# Editing a minibinder against a Lactobacillus S-layer protein

The target is an S-layer protein C-terminal domain-containing protein from Lactobacillus.

Target sequence: MRFRLNTAVLRGGFFYDENGKSLGEKYYAYRAVTVNQSPITINGAKFYKLADRDAYIKVTNISGQGRVLKRNAYIYSTSKKRTTHNGAWKLYKGSTVTTYGGSYKFKNGKRYYRIGGPAKQYVRTSNFN

Starting binder: GEKEEEYDEEDEEKDMKKALKDAKKEVKNFSKKDRKEFTKAYKKYGNNPEAMIQTYIKLLARQ

Predicted starting complex, target first:
Amino acid sequence: MRFRLNTAVLRGGFFYDENGKSLGEKYYAYRAVTVNQSPITINGAKFYKLADRDAYIKVTNISGQGRVLKRNAYIYSTSKKRTTHNGAWKLYKGSTVTTYGGSYKFKNGKRYYRIGGPAKQYVRTSNFN
Amino acid sequence: GEKEEEYDEEDEEKDMKKALKDAKKEVKNFSKKDRKEFTKAYKKYGNNPEAMIQTYIKLLARQ
């Protein structure tokens, strides 16, 4: 019996087939999914297989992706309001933080990565390598 | 990989509302203890979708 992970996607995305081709079906952010815990590699990208379907979800939308800061950075809950991440008001140059999915475009036209799980915690993409 | 679709604050709010609606249905299949924990959180945080989604994900991982 393979281990299953009950979780939620942390960004909206597409389901993929076993060859890494989009099935054209989207899922909304925070949708519950059950996946096989061990990811697989398809065409150089990592995916979780859904436990109950022949469909795959990019690992970056569930477990995220480590990114390294190239400068100190504040964390935002909105484009104009700061917040914390793990109790800290800033992240430090050279540290690694997990980002989920791709970037978010805010109304100010600037792009941010989400670093909180469901928490509204975003960091400007310009602060990363 | 496929080109990332544009995704903004409005999309996230829409997704959170949909996810909470679906979470209320999914929680019915959780243990009695977890169902009570979700209801208690909802009474406390019901108009804060971020807090409710955090609670849901925690409970989901315990299933």

All structures and outcomes here are computed predictions, and none has been tested experimentally.

## Leu60→Arg

Should we worry that Leu60→Arg might wreck binding? Yes, binding is predicted to worsen. Leu60, on the binder's third helix, rests against the target's Thr7 and Ala32. Arginine keeps Ala32 and hydrogen-bonds to the target's Thr34, but leaves Thr7. A compact hydrophobic side chain probably suits these small residues better than a long, charged one. The starting design remains the current lead.

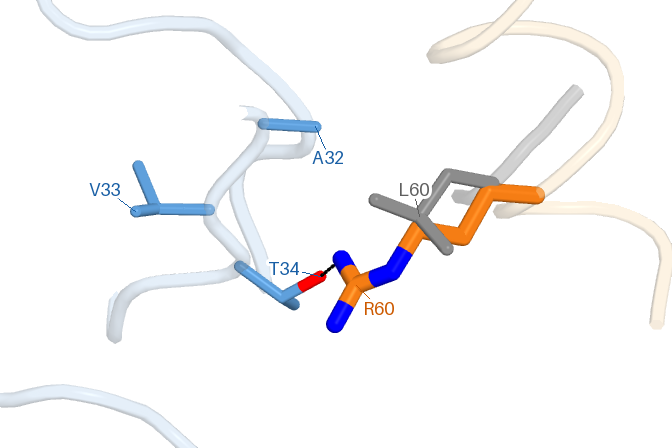
Leu60→Arg near the target's Ala32, Val33 and Thr34, with the old binder laid onto the new pose, the old side chain gray, the new one orange and target residues blue. These views use one predicted model apiece and draw its polar contacts as dashes; the text goes by what most predictions agree on, which may be fewer bonds.

## Glu6→Lys

If the Glu6→Lys mutant were made, would it lose its grip on the target? No, its predicted grip stays about the same. Glu6, in the binder's N-terminal loop, touches the target's Lys105 and forms a salt bridge with Arg111. Lysine makes no lasting contact, which suggests that this bridge contributes little. The edit is not kept.

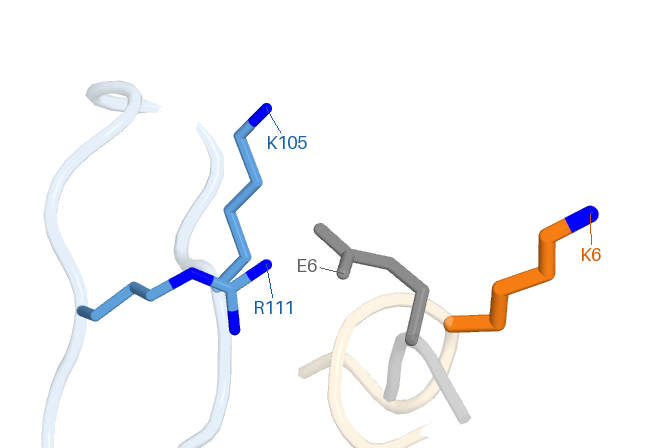
Glu6→Lys with the target's Lys105 and Arg111.

## Ile53→Ser

Does Ile53→Ser improve binding, or is it a liability? It is a predicted liability and is dropped. From the third helix, Ile53 lies against the target's Tyr30 and Pro118. Serine reaches only Tyr30, and the binder's Glu12 also loses its packing against the target's Tyr104. Serine is probably too small and polar to cover both rings.

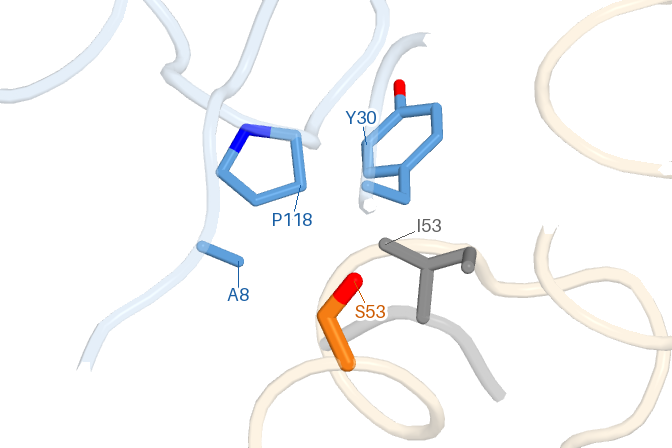
Ile53→Ser with the target's Ala8, Tyr30 and Pro118.

## Met16→Lys

Is there reason to fear that Met16→Lys will spoil binding? No, it is predicted to enhance it. Met16, on the first helix, touches only the target's Tyr30. Lysine keeps that contact, adds Pro118 and hydrogen-bonds to the proline's backbone. Its hydrocarbon stem can lie along the rings while its amine serves as a donor, which may explain the gain.

Nearby, the binder's Glu12 trades a hydrogen bond with the target's Tyr122 for one with Tyr104, and the binder's Glu50 loses its bond to the backbone of the target's Lys120. This mutant becomes the current lead.

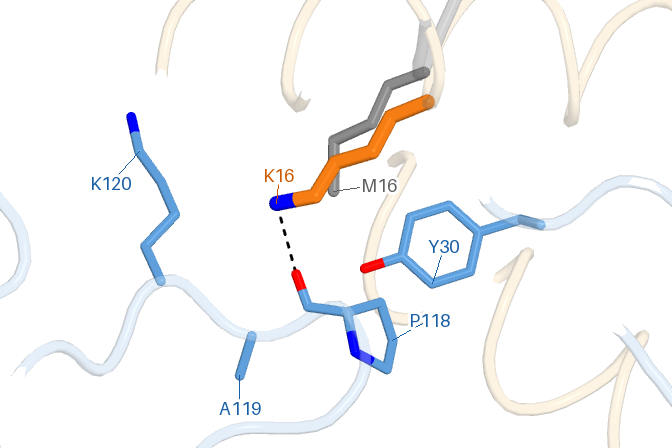
Met16→Lys with the target's Tyr30, Pro118, Ala119 and Lys120.

## Tyr7→Asn

Would the Tyr7→Asn mutant hold the target more loosely? No, the modelled hold is about the same. Tyr7, in the binder's loop, leans on the target's Arg11, Gly12 and Tyr104, whereas asparagine only grazes the surface. Elsewhere, the binder's Asp22 gains a salt bridge to the target's Arg31, while the binder's Asp15 loses contacts. These shifts may offset one another. Tyr7 stays.

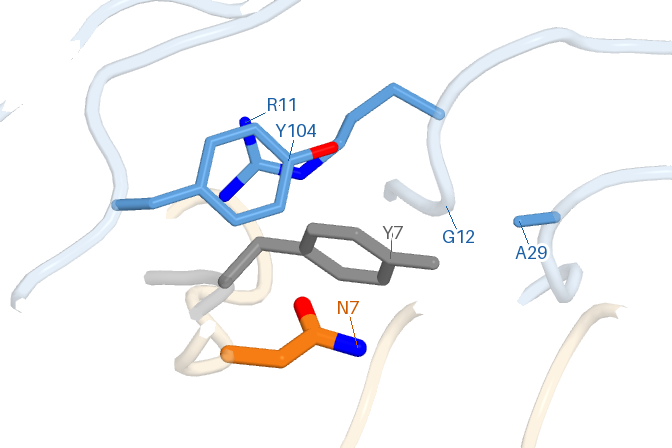
Tyr7→Asn with the target's Arg11, Gly12, Ala29 and Tyr104.

## Glu6→Asp and Glu12→Asp

Do Glu6→Asp and Glu12→Asp together help binding, or hinder it? They improve predicted binding. In the current lead, loop residue Glu6 has no stable contact, but aspartate there forms a salt bridge with the target's Arg111. On the first helix, Asp12 preserves Glu12's hydrogen bonds to the target's Tyr30 and Tyr104 and its salt bridge to Arg114. The binder's Asp22 also pairs with the target's Arg31, while contacts with the target's Tyr28 are lost.

Shorter acids may hold their charges in place with less flexibility, though neither edit can be credited alone. Both enter the current lead.

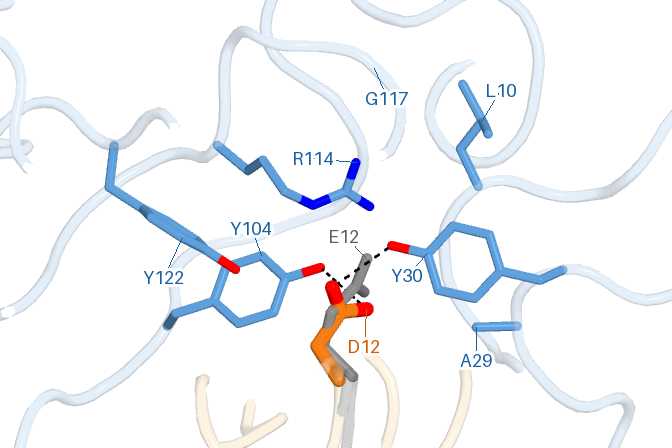
Glu12→Asp with the target's Tyr30, Tyr104, Arg114 and Tyr122.

## Tyr7→Met

Should Tyr7→Met make us nervous about binding? Yes, binding is expected to weaken, so the edit is dropped. Methionine keeps this loop position against the target's Arg11 and Tyr104, and a backbone hydrogen bond forms with the target's Lys105. These contacts do not explain the decline, especially since asparagine was tolerated with less contact.

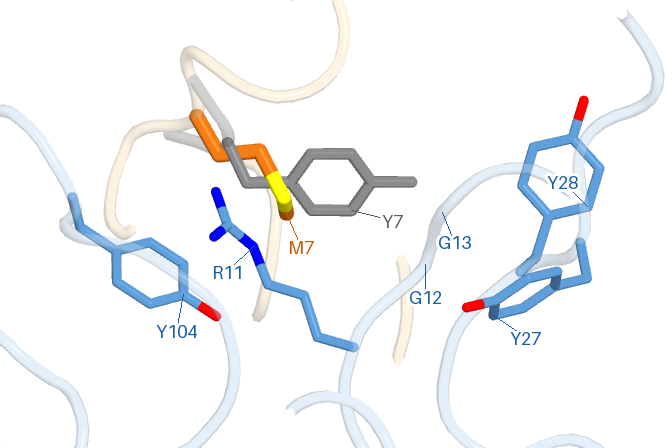
Tyr7→Met with the target's Arg11, Gly12 and Tyr104.

## Glu5→Lys

With Glu5→Lys, would the binder lose its grip? No, its grip is predicted to tighten. In the current lead, loop residue Glu5 only brushes the target's Arg11, Ser103 and Arg111, and lysine merely skims Arg111. The binder's Asp8, however, gains a salt bridge with the target's Lys107. The benefit may be indirect, with the reversed charge letting this acidic loop settle differently. This mutant is now the current lead.

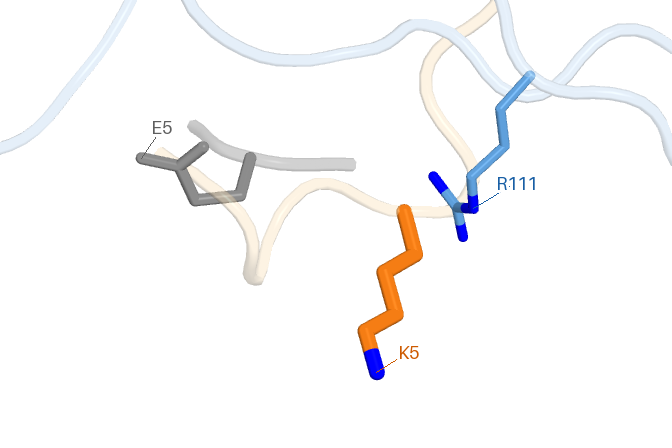
Glu5→Lys near the target's Arg111, with the old binder laid onto the new pose.

## Glu50→Met

Is Glu50→Met an improvement or a liability? It is a large predicted liability, and Glu50 stays. Both side chains touch the target's Ala119 from the third helix. Elsewhere, the binder's Asp12 loses its hydrogen bond to the target's Tyr104, and the binder's Ala19 parts from the target's Arg31. An acid may suit the neighborhood of the target's Lys120, but the direct contacts leave the size of the loss unexplained.

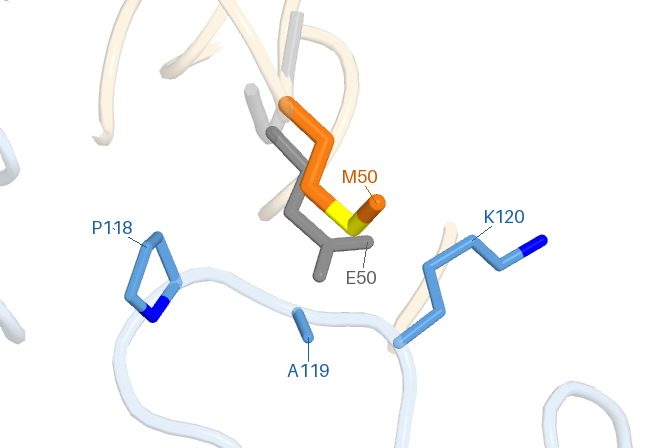
Glu50→Met with the target's Pro118, Ala119 and Lys120.

## Glu9→Arg and Leu60→Met

Are Glu9→Arg and Leu60→Met a threat to binding? Yes, predicted binding is far worse, and neither is kept. On the first helix, Arg9 meets the target's Phe106 and Tyr122 just as glutamate did. On the third, Met60 keeps the target's Ala32 but exchanges Thr7 and Ala8 for Arg31. The binder's loop also loses its bonds to the target's Lys105 and Lys107.

Added positive charge near a basic surface could be responsible, as could the loss of leucine's fit. The two effects cannot be separated here.

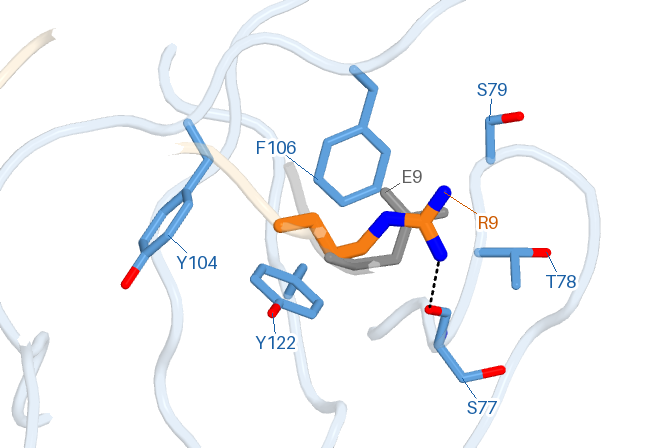
Glu9→Arg with the target's Tyr104, Phe106 and Tyr122.

## Ala19→Glu

Would the Ala19→Glu mutant have a weaker hold? Yes, its computed hold loosens, so Ala19 stays. This first-helix alanine nestles against the target's Tyr30 and Arg31. Glutamate retains only Tyr30, and the salt bridge from the binder's Asp22 to Arg31 disappears, as does the hydrogen bond from the binder's Asp12 to the target's Tyr104. Even with an arginine nearby, the site seems too tight for a larger, charged side chain.

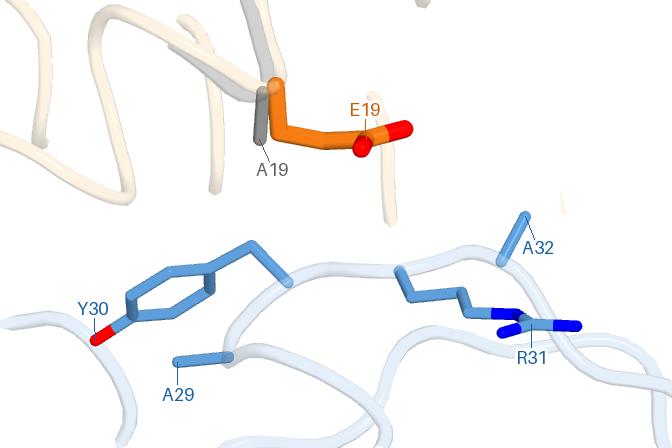
Ala19→Glu with the target's Ala29, Tyr30, Arg31 and Ala32.

## Glu2→Gln

Does Glu2→Gln help binding or hurt it? Neither, as the prediction is essentially neutral. At the binder's N-terminal tip, neither residue makes sustained contact with the target, so the charge probably matters little. The current lead is unchanged.

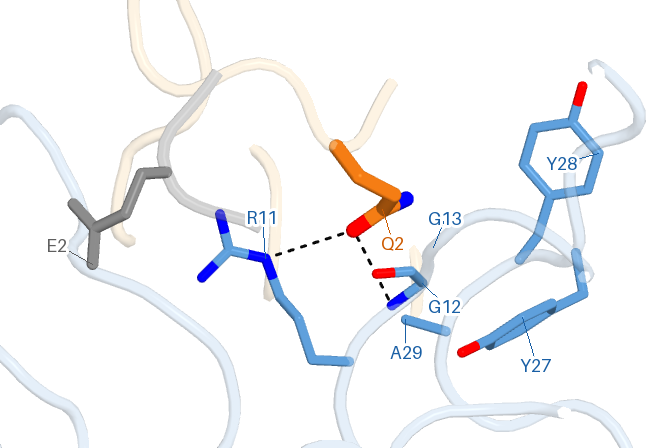
Glu2→Gln with the target's Arg11, Gly12 and Tyr28, the old binder laid onto the new pose.

## Asp15→Pro

Should we be concerned about Asp15→Pro? Yes, binding is predicted to suffer, and the edit is dropped. Asp15 hardly reaches the target's Ala29 and Tyr30, while proline presses against both and adds Tyr28. Yet the binder's Asp8 and Glu10 lose their salt bridges to the target's Lys107, and the binder's Lys16 ends up near the like-charged Arg114 of the target. Proline cannot donate a backbone hydrogen bond, so it may distort the first helix and displace these charges.

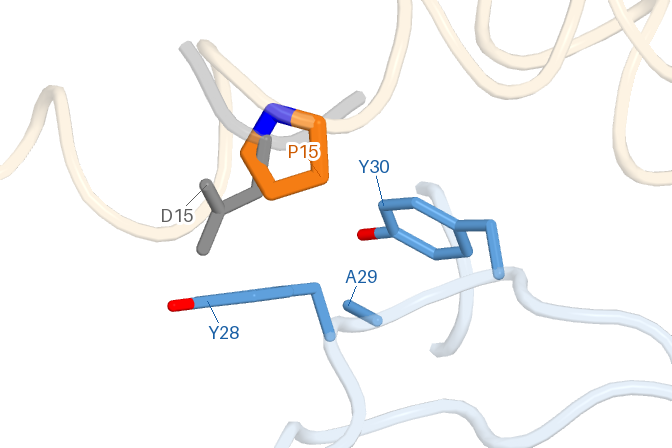
Asp15→Pro with the target's Tyr28, Ala29 and Tyr30.

## Tyr7→His and Lys16→Arg

If the mutant carried Tyr7→His and Lys16→Arg, would its grip slip? No, the predicted grip is about the same. In the loop, His7 keeps the contacts with the target's Tyr104 and Lys105 but loses Arg11. On the first helix, Arg16 preserves the hydrogen bond to the backbone of the target's Pro118 and adds others to Tyr30, Tyr122 and the Ala119 backbone. It also brings its charge close to the target's Arg114. Gains and costs may cancel, though the two edits' separate effects are unknown. Neither is carried forward.

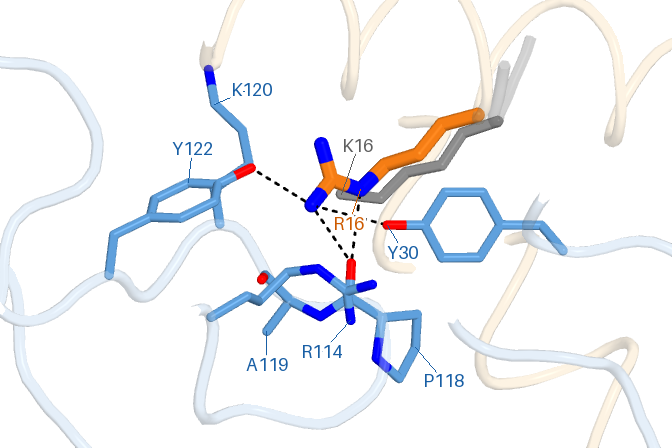
Lys16→Arg with the target's Tyr30, Arg114, Pro118, Ala119 and Tyr122.

## Lys16→Asn

Is Lys16→Asn an asset or a liability? It is a severe liability in the prediction, so Lys16 stays. Asparagine still touches the target's Tyr30 but loses both the packing and the backbone hydrogen bond at Pro118. The binder's Asp12 also comes away from Tyr30. Asparagine can donate hydrogen bonds, but it appears too short to deliver one here.

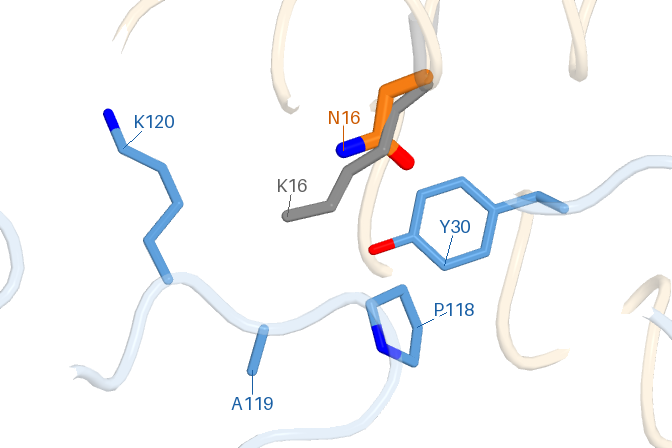
Lys16→Asn with the target's Tyr30, Pro118, Ala119 and Lys120.

## Lys16→Leu

Could Lys16→Leu damage binding? Yes, binding is modelled as worse, and the edit is dropped. Like the original methionine, leucine touches the target's Tyr30 without engaging Pro118. The binder's Asp12 also switches a hydrogen bond from the target's Tyr104 to Tyr122. Taken together, the mutants at position 16 suggest a need for both length and a donor at the tip, which lysine and arginine supply.

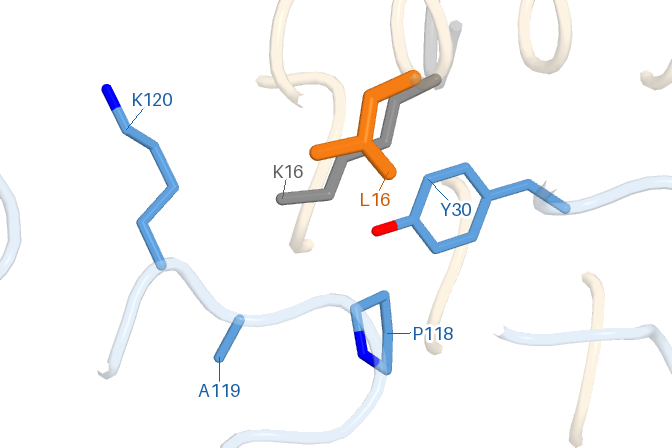
Lys16→Leu with the target's Tyr30, Pro118, Ala119 and Lys120.

## Gln54→Val

Would the Gln54→Val mutant lose its hold on the target? Yes, its predicted hold loosens greatly, so Gln54 stays. Both residues rest on the target's Pro118, although the binder's Ala19 loses touch with the target's Arg31. Valine branches close to the backbone and may sit poorly in the third helix, but the contacts alone do not account for so large a drop.

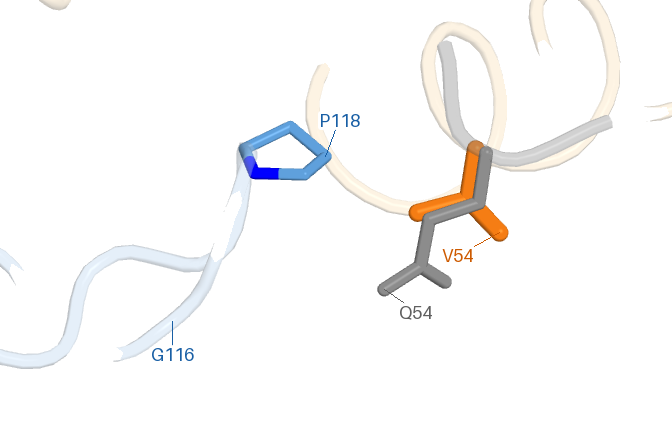
Gln54→Val with the target's Gly116 and Pro118.

## What this target wants from a binder

The best design carries Glu5→Lys, Glu6→Asp, Glu12→Asp and Met16→Lys. It is predicted to bind far better than the starting design, and its interface is modelled with confidence.

Final binder: GEKEKDYDEEDDEKDKKKALKDAKKEVKNFSKKDRKEFTKAYKKYGNNPEAMIQTYIKLLARQ

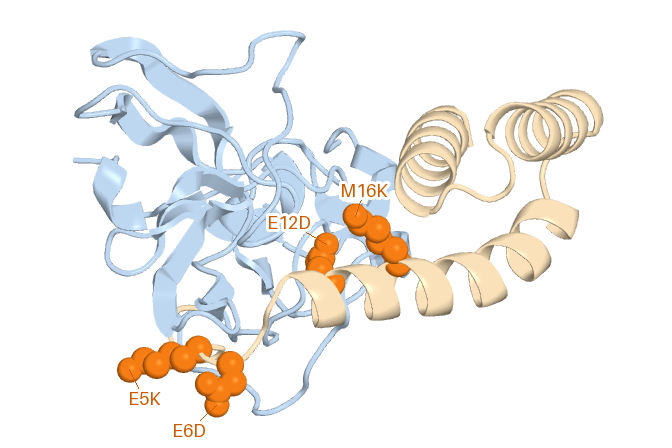
The whole final complex, with the target pale blue, the binder pale orange and the side chains that differ from the start as orange spheres.

On the binder's first helix, the predictions favor an acid at position 12 to engage the target's Tyr30, Tyr104 and Arg114. They favor a long donor such as lysine at 16, reaching past Tyr30 to the Pro118 backbone, and a small residue at 19. Around this core, the binder's Asp8 and Glu10 pair with the target's Lys107, and the binder's Asp22 with the target's Arg31. In the binder's loop, lysine is preferred to glutamate at 5 despite making little contact.

On the third helix, the predictions favor hydrophobic packing by Ile53 against the target's Tyr30 and Pro118, and by Leu60 against its Thr7, Ala8 and Ala32. They also favor keeping the binder's Glu50 and Gln54 beside the target's Ala119 and Pro118.

They argue against methionine at binder position 7, proline at 15, short or purely hydrophobic residues at 16, glutamate at 19, serine at 53 and arginine at 60. Extra contacts at an edited position do not by themselves improve predicted binding, so check what happens to the rest of the interface.